# A nanobody against a KTSC domain protein from Acetobacter orientalis

An arginine on a loop near the N-terminus marks this site on the KTSC domain-containing protein of Acetobacter orientalis. Its flat, charged tip can both donate hydrogen bonds and stack against a ring. The rest of the site comprises neighbouring loops, a strand leucine and a helix bearing glutamates, a lysine, a leucine and a methionine.

Target sequence: MLFNTIVTRPLMISGSSVISSAEYDASILELTITFRRGQTYTYSGVSLKVAEGLEMATSPGAYYDARIRGHYTRS

Starting nanobody: QVQLQESGGGLVQAGGSLRLSCAVSGISVSLLSVYWYRQAPGKQRELVAIITSEGNIKYADSAKGRFTISRDNTKNTVYLQMDNLKPEDTAVYYCNAQRGSDVYWGQGTQVTVSS

Residues are numbered sequentially along each chain, not by an antibody scheme. All structures and binding outcomes here are computed, not measured.

At the start, the binder's Tyr35 hydrogen-bonds to that arginine, Arg9, and to the target's Glu52. CDR2 lies across the target's Met12 and helix, while CDR3 reaches the target's Ser27. Each variant is built on the working design, the best so far, and compared with it.

## 1. Ser101Arg

Ser101Arg, in CDR3, leaves predicted binding about the same. The serine rests against the target's Ser27, whereas the longer arginine reaches the target's Leu29. One contact appears simply to replace another, and the substitution is not kept.

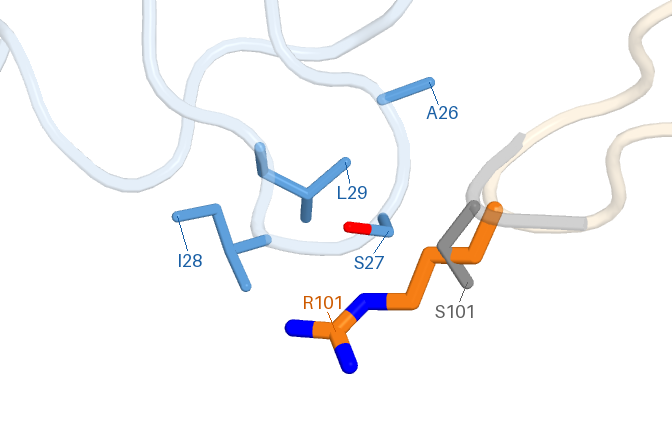
Ser101Arg near the target's Ser27 and Leu29, with the old side chain gray, the new one orange and target residues blue. Each close-up shows one of several predicted models, with close polar atoms joined by dashes; only those that persist from model to model count as bonds in the text.

## 2. Ser33Ala, Tyr35Arg, Thr52Ser and Val103Asn

With Ser33Ala, Tyr35Arg, Thr52Ser and Val103Asn together, the nanobody is much less likely to bind, by the model. No reliable complex emerges. The original Ser33, Tyr35 and Thr52 all engage the target's Glu52, while Val103 only grazes the target's Ala26. Removing hydroxyls and placing a positive charge beside the target's Arg9 are both plausible costs, but they cannot be separated. The set is discarded.

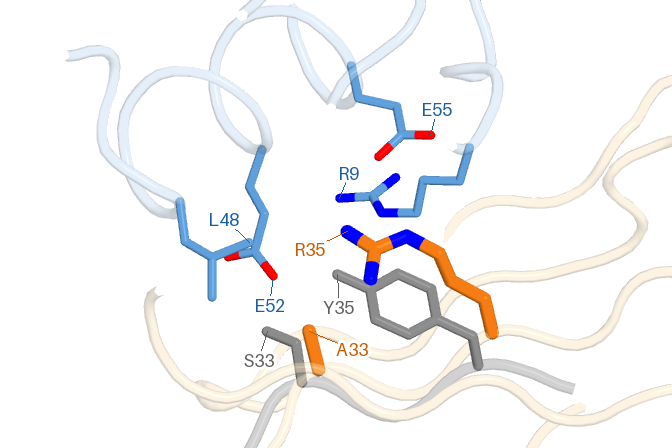
Tyr35Arg and Ser33Ala near the target's Arg9 and Glu52.

## 3. Thr52Arg

Thr52Arg, in CDR2, makes the modelled interaction much weaker. The threonine sits against the target's Glu52, so a positive charge might seem suitable, yet the variant cannot be placed with confidence. Arginine may be too bulky here, or too close to the target's Lys49. Threonine stays.

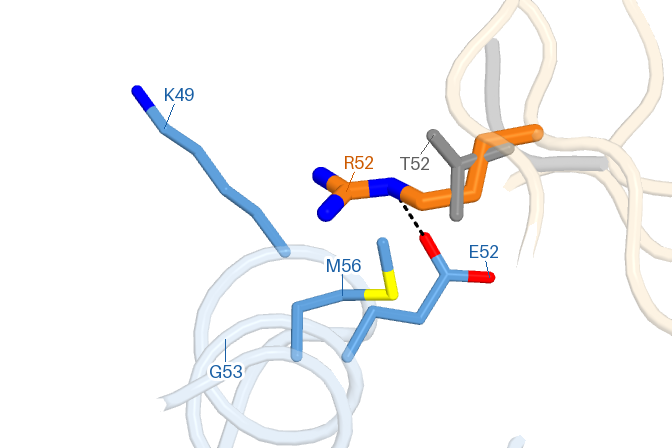
Thr52Arg near the target's Lys49, Glu52 and Met56.

## 4. Lys58Ile

The CDR2 variant Lys58Ile is predicted to bind more weakly. Lysine lays its hydrocarbon stem against the target's Met12 and Met56, and hydrogen-bonds to the backbone of the target's Met12 and Glu55. Isoleucine is hydrophobic but has neither the reach nor the amino group, which may explain why its binding mode is uncertain. Lysine is retained.

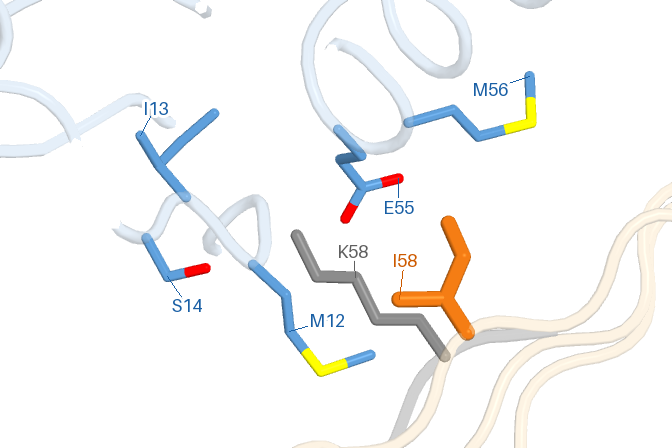
Lys58Ile near the target's Met12, Glu55 and Met56.

## 5. Ile57Leu

Ile57Leu has no appreciable effect on predicted binding. Both isomers only brush the target's Met56, so moving the branch point of this CDR2 side chain changes little at the interface. The working design is unchanged.

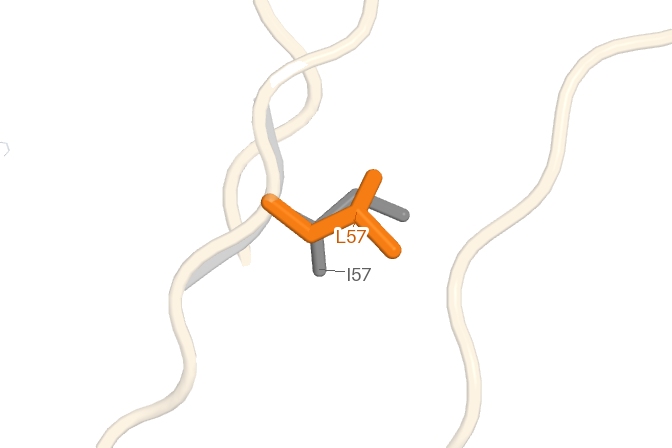
Ile57Leu, with no target residue close enough to be drawn.

## 6. Tyr35Thr

Predicted binding is weaker with Tyr35Thr, in CDR1. Tyrosine sets its ring against the target's Arg9 and hydrogen-bonds to both that residue and the target's Glu52. Threonine keeps a hydroxyl but is probably too short to span the gap, and it yields no dependable complex. Tyrosine stays.

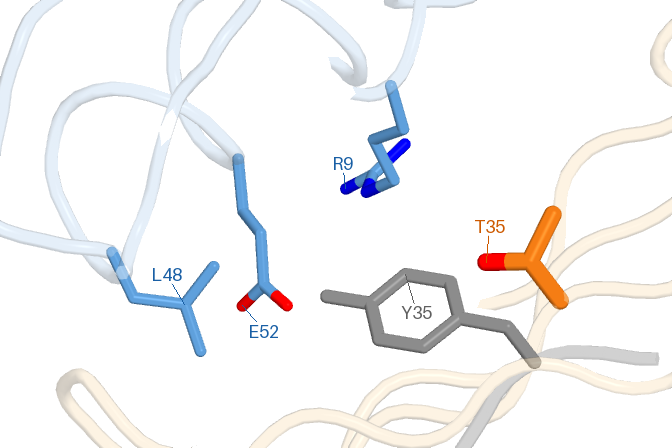
Tyr35Thr near the target's Arg9, Leu48 and Glu52.

## 7. Tyr35Lys, Ile50Asp, Glu54Trp and Lys58Val

Combining Tyr35Lys, Ile50Asp, Glu54Trp and Lys58Val makes the modelled interaction far weaker. The set removes the ring beside the target's Arg9, puts a charge where isoleucine meets the target's Met12, and gives up both a salt bridge to the target's Lys49 and the backbone bonds made by the binder's Lys58. With no trustworthy structure, the blame cannot be divided. None is kept.

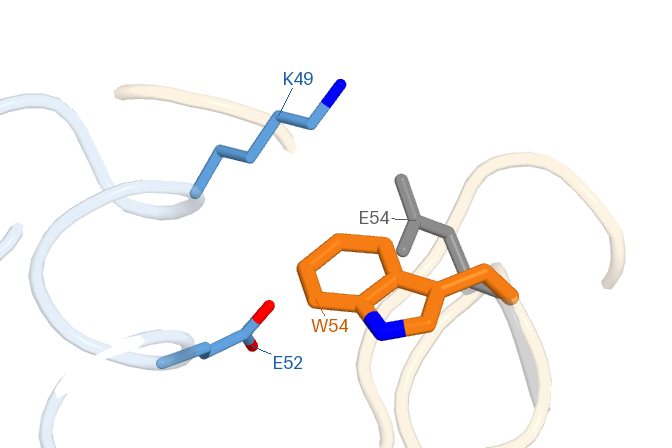
Glu54Trp near the target's Lys49 and Glu52, with the variant laid onto the earlier design's pose.

## 8. Gln98Glu

Gln98Glu, in CDR3, leaves the nanobody less likely to bind, by the model. Glutamine makes only glancing contact with the target's Ala26 and Leu48. Glutamate has nearly the same shape, so the likely problem is a charge beside these nonpolar residues, although the variant's placement is too uncertain to confirm it. It is set aside.

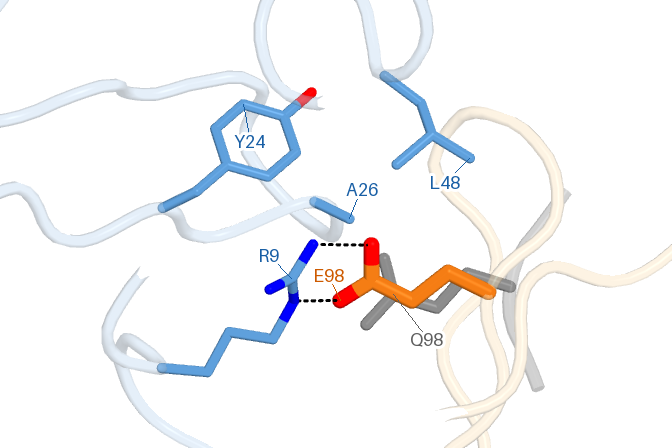
Gln98Glu near the target's Arg9, Ala26 and Leu48.

## 9. Gln98Leu

With Gln98Leu, the nanobody is predicted to bind much more tightly. Leucine settles against the target's Leu48, which glutamine hardly reaches, although the binder's Tyr37 loses its contact with the target's Arg9. Taken with the glutamate variant, this suggests a hydrophobic patch that rewards a nonpolar partner able to shield it from water. This variant becomes the working design.

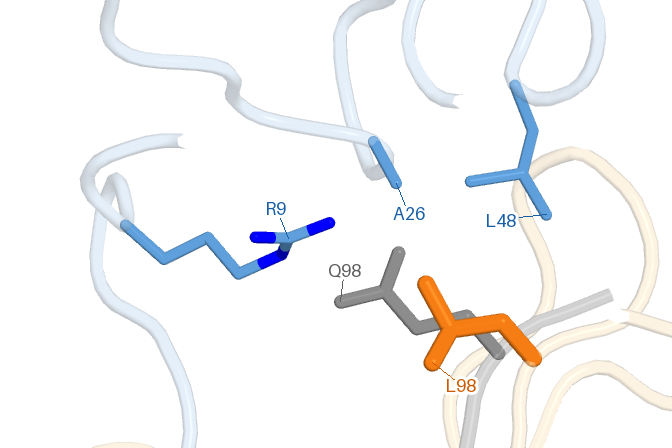
Gln98Leu near the target's Arg9, Ala26 and Leu48.

## 10. Ser33Thr, Tyr35Phe, Ile50Ala and Gly100Asp

Predicted binding is much weaker with Ser33Thr, Tyr35Phe, Ile50Ala and Gly100Asp, and no convincing complex forms. Threonine may crowd the contact with the target's Glu52, and phenylalanine lacks the hydroxyl that bonds to the target's Arg9 and Glu52. Alanine offers less to the target's Met12 and Met56, while aspartate brings charge near the target's Ala26 and Leu48. Any of these could contribute, and all are dropped.

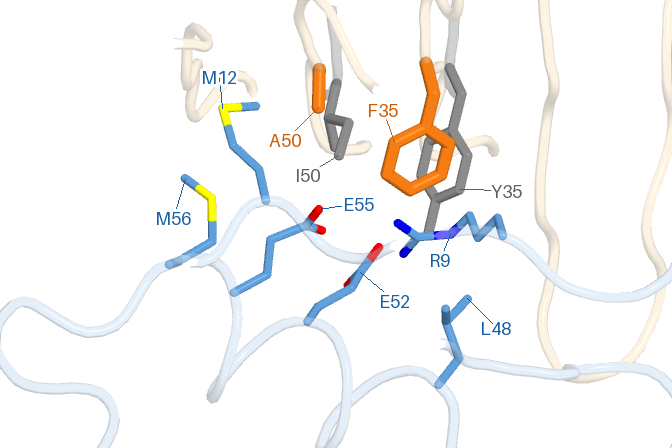
Tyr35Phe and Ile50Ala near the target's Arg9, Met12, Glu52 and Met56.

## 11. Ile50His

The modelled interaction gets weaker with Ile50His, in CDR2. Isoleucine touches the target's Met12 and Met56. Histidine keeps Met12, loses Met56, meets the target's Glu52 and hydrogen-bonds to the target's Glu55. Elsewhere, the binder's Leu98, Val103 and Trp105 gain contacts. The lost hydrophobic contact may outweigh these additions, but the contacts do not clearly explain the result. The working design keeps isoleucine.

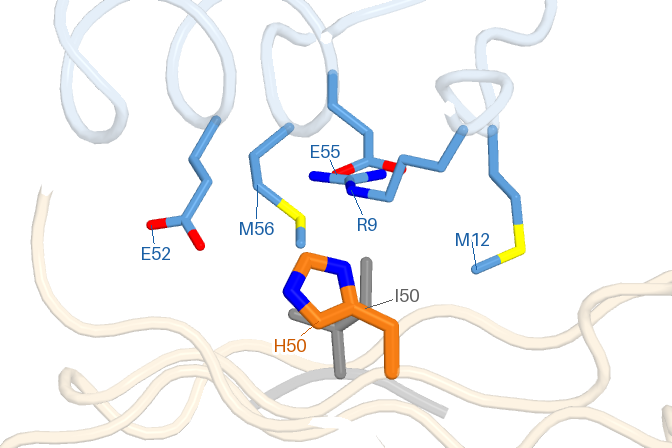
Ile50His near the target's Met12, Glu52, Glu55 and Met56.

## 12. Tyr35Asn, Ile50Tyr, Lys58His and Tyr59Met

A variant carrying Tyr35Asn, Ile50Tyr, Lys58His and Tyr59Met is predicted to bind far more weakly. It has no well-defined position on the target. The ring beside the target's Arg9 is gone, and both Ile50 and Lys58, which cover the target's methionines, change shape. The binder's Tyr59 only skims the target's Met12. No single cause is isolated, and the set is discarded.

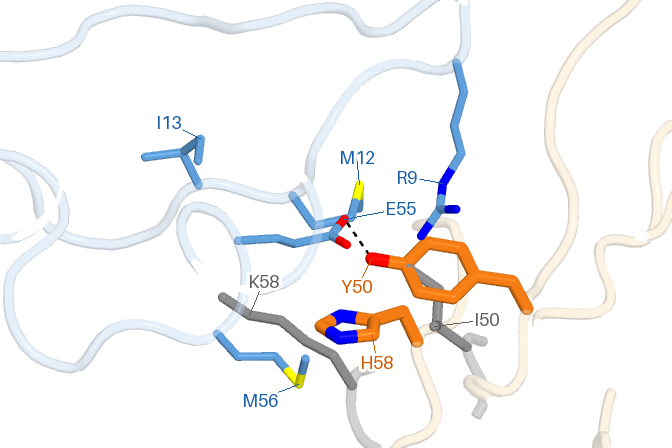
Ile50Tyr and Lys58His near the target's Met12, Glu55 and Met56.

## 13. Ile50His, Ile57Thr, Tyr59Leu and Ser101Arg

Together, Ile50His, Ile57Thr, Tyr59Leu and Ser101Arg make the modelled interaction stronger. His50 now hydrogen-bonds to the target's Glu52 and Glu55, keeping contact with Met56 rather than Met12. Arg101 lies against the target's Leu29 and bonds to the backbone of the target's Ser27. Thr57 and Leu59 remain peripheral.

The surroundings also adjust. The binder's Tyr35 loses its hydrogen bonds, while its Tyr37 gains one to the target's Arg9. The binder's Leu47 and Thr52 pick up the target's Pro10 and Met56, respectively.

Tried singly, the histidine weakened predicted binding and the arginine, on the starting design, was neutral. The gain may therefore depend on the combination, and no one substitution can be credited. All four enter the working design.

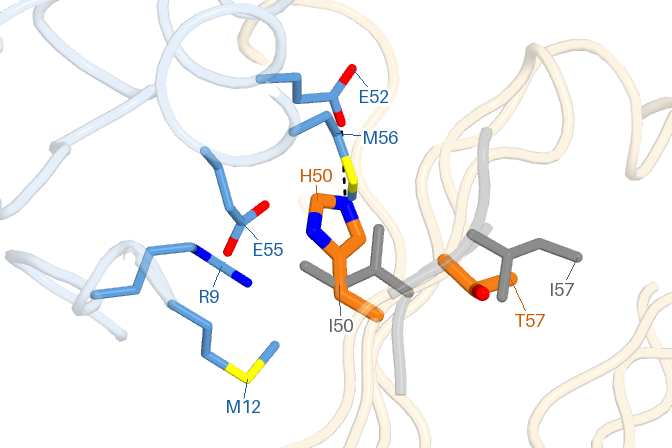
Ile50His and Ile57Thr, with the target's Met12, Glu52, Glu55 and Met56.

## 14. Ser28Thr

Predicted binding is essentially unchanged by Ser28Thr. Neither side chain makes a lasting contact with the target, so the extra methyl group in CDR1 apparently has nothing to engage. Serine stays.

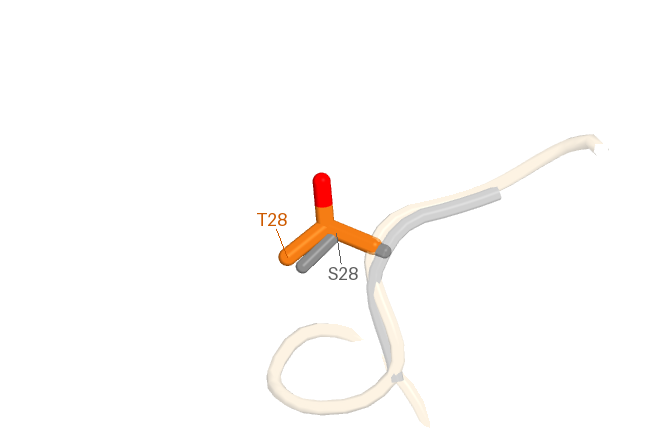
Ser28Thr, with no target residue near enough to be shown.

## 15. Asn56Arg

The CDR2 variant Asn56Arg is predicted to bind about as tightly as the working design. Both side chains lean on the target's Met56, and arginine adds a hydrogen bond to its backbone. That bond may only repay the cost of restraining a long, flexible side chain. The substitution is not adopted.

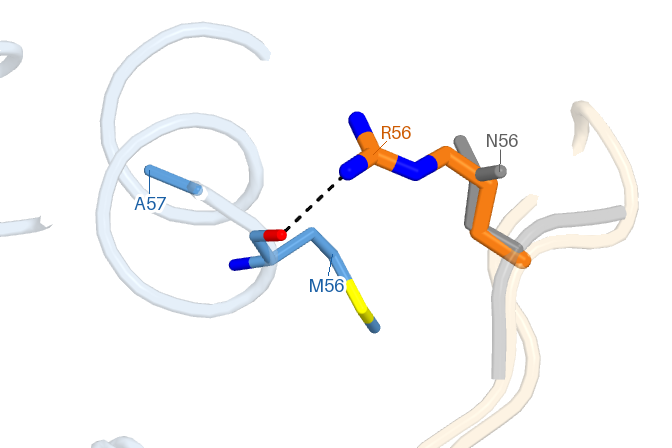
Asn56Arg near the target's Met56 and Ala57.

## 16. Val103Pro

Val103Pro, in CDR3, makes predicted binding stronger. Neither valine nor proline has a steady contact with the target in this design, so contacts do not explain the gain. Proline restricts the backbone and may help hold the loop that presents the binder's Leu98 and Arg101. It joins the working design.

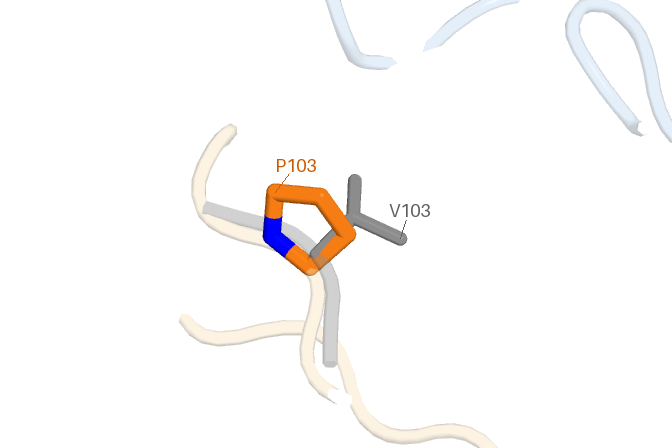
Val103Pro, with no target residue within drawing range.

## 17. Ser33Asn, Tyr35Val, His50Thr and Arg101His

With Ser33Asn, Tyr35Val, His50Thr and Arg101His, the nanobody is far less likely to bind, by the model. No credible complex is found. The set alters the residues that hydrogen-bond to the target's Glu52 and Glu55, removes the ring against the target's Arg9, and shortens the side chain reaching the target's Ala26, Ser27 and Leu29. Their individual costs are unknown, and none is carried forward.

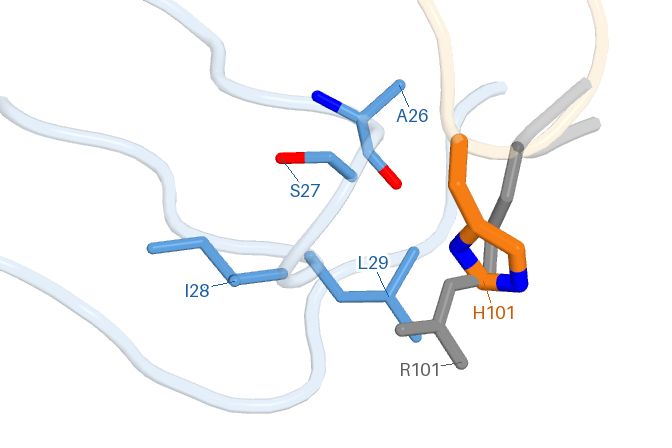
Arg101His near the target's Ala26, Ser27 and Leu29.

## 18. Asn56Gly

Asn56Gly leaves the modelled interaction about as strong as before. Glycine gives up most of the contact with the target's Met56, and the binder's Lys58 loses its bonds to the target's backbone. Meanwhile, the binder's Glu54 trades an approach to the like-charged Glu52 of the target for a salt bridge with the target's Lys49. These changes may cancel. Asparagine stays.

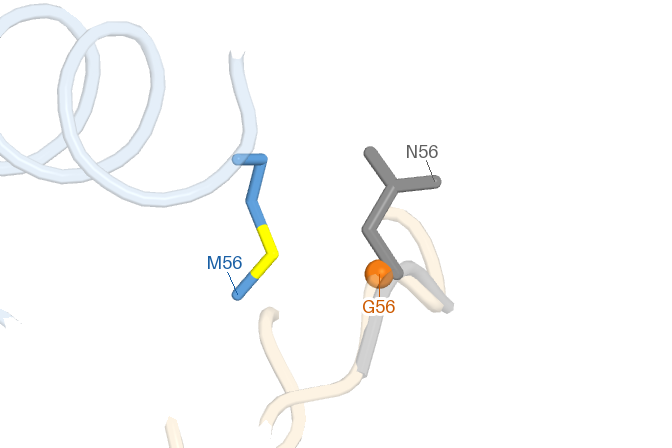
Asn56Gly beside the target's Met56.

## The resulting design

The best design is variant 16, which carries Ile50His, Ile57Thr, Tyr59Leu, Gln98Leu, Ser101Arg and Val103Pro. It is predicted to bind much more tightly than the starting nanobody, with a confidently modelled interface.

Final sequence: QVQLQESGGGLVQAGGSLRLSCAVSGISVSLLSVYWYRQAPGKQRELVAHITSEGNTKLADSAKGRFTISRDNTKNTVYLQMDNLKPEDTAVYYCNALRGRDPYWGQGTQVTVSS

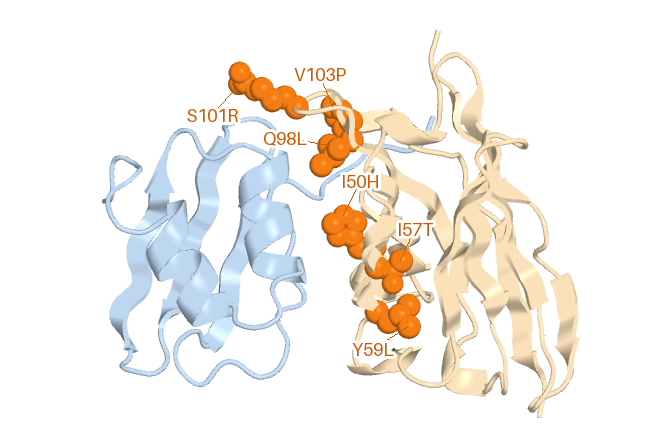
The whole final complex, with the target pale blue, the binder pale orange and the side chains that differ from the start shown as orange spheres.

## What this target wants from a binder

The predictions most clearly favor a hydrophobic side chain at binder position 98, where leucine covers the target's Leu48 and, in the final complex, Ala26 and Arg9. They also favor retaining the binder's Tyr35, probably for its ring, since its hydrogen bonds can lapse while the design improves. The binder's Tyr37 and Asn96 then supply the hydrogen bonds to Arg9.

Along the target's helix, the favored design offers compact polar groups: Ser33 bonds to Glu52, Thr52 rests against it, and His50 bonds to both Glu52 and Glu55. The binder's long Lys58 spans the target's Met12 and Met56 and reaches its backbone. His50 and Arg101 are favored only as part of the set with Thr57 and Leu59, and proline is favored at binder position 103 without a direct contact. The framework's Arg45, Leu47 and Trp105 cover the target's N-terminal loop, though they were never varied.

The predictions argue against negative charge at binder position 98, arginine at 52, a short side chain at 35 and isoleucine at 58. Binder positions 28, 56 and 57 tolerate the substitutions tried, and an extra hydrogen bond alone does not assure stronger predicted binding.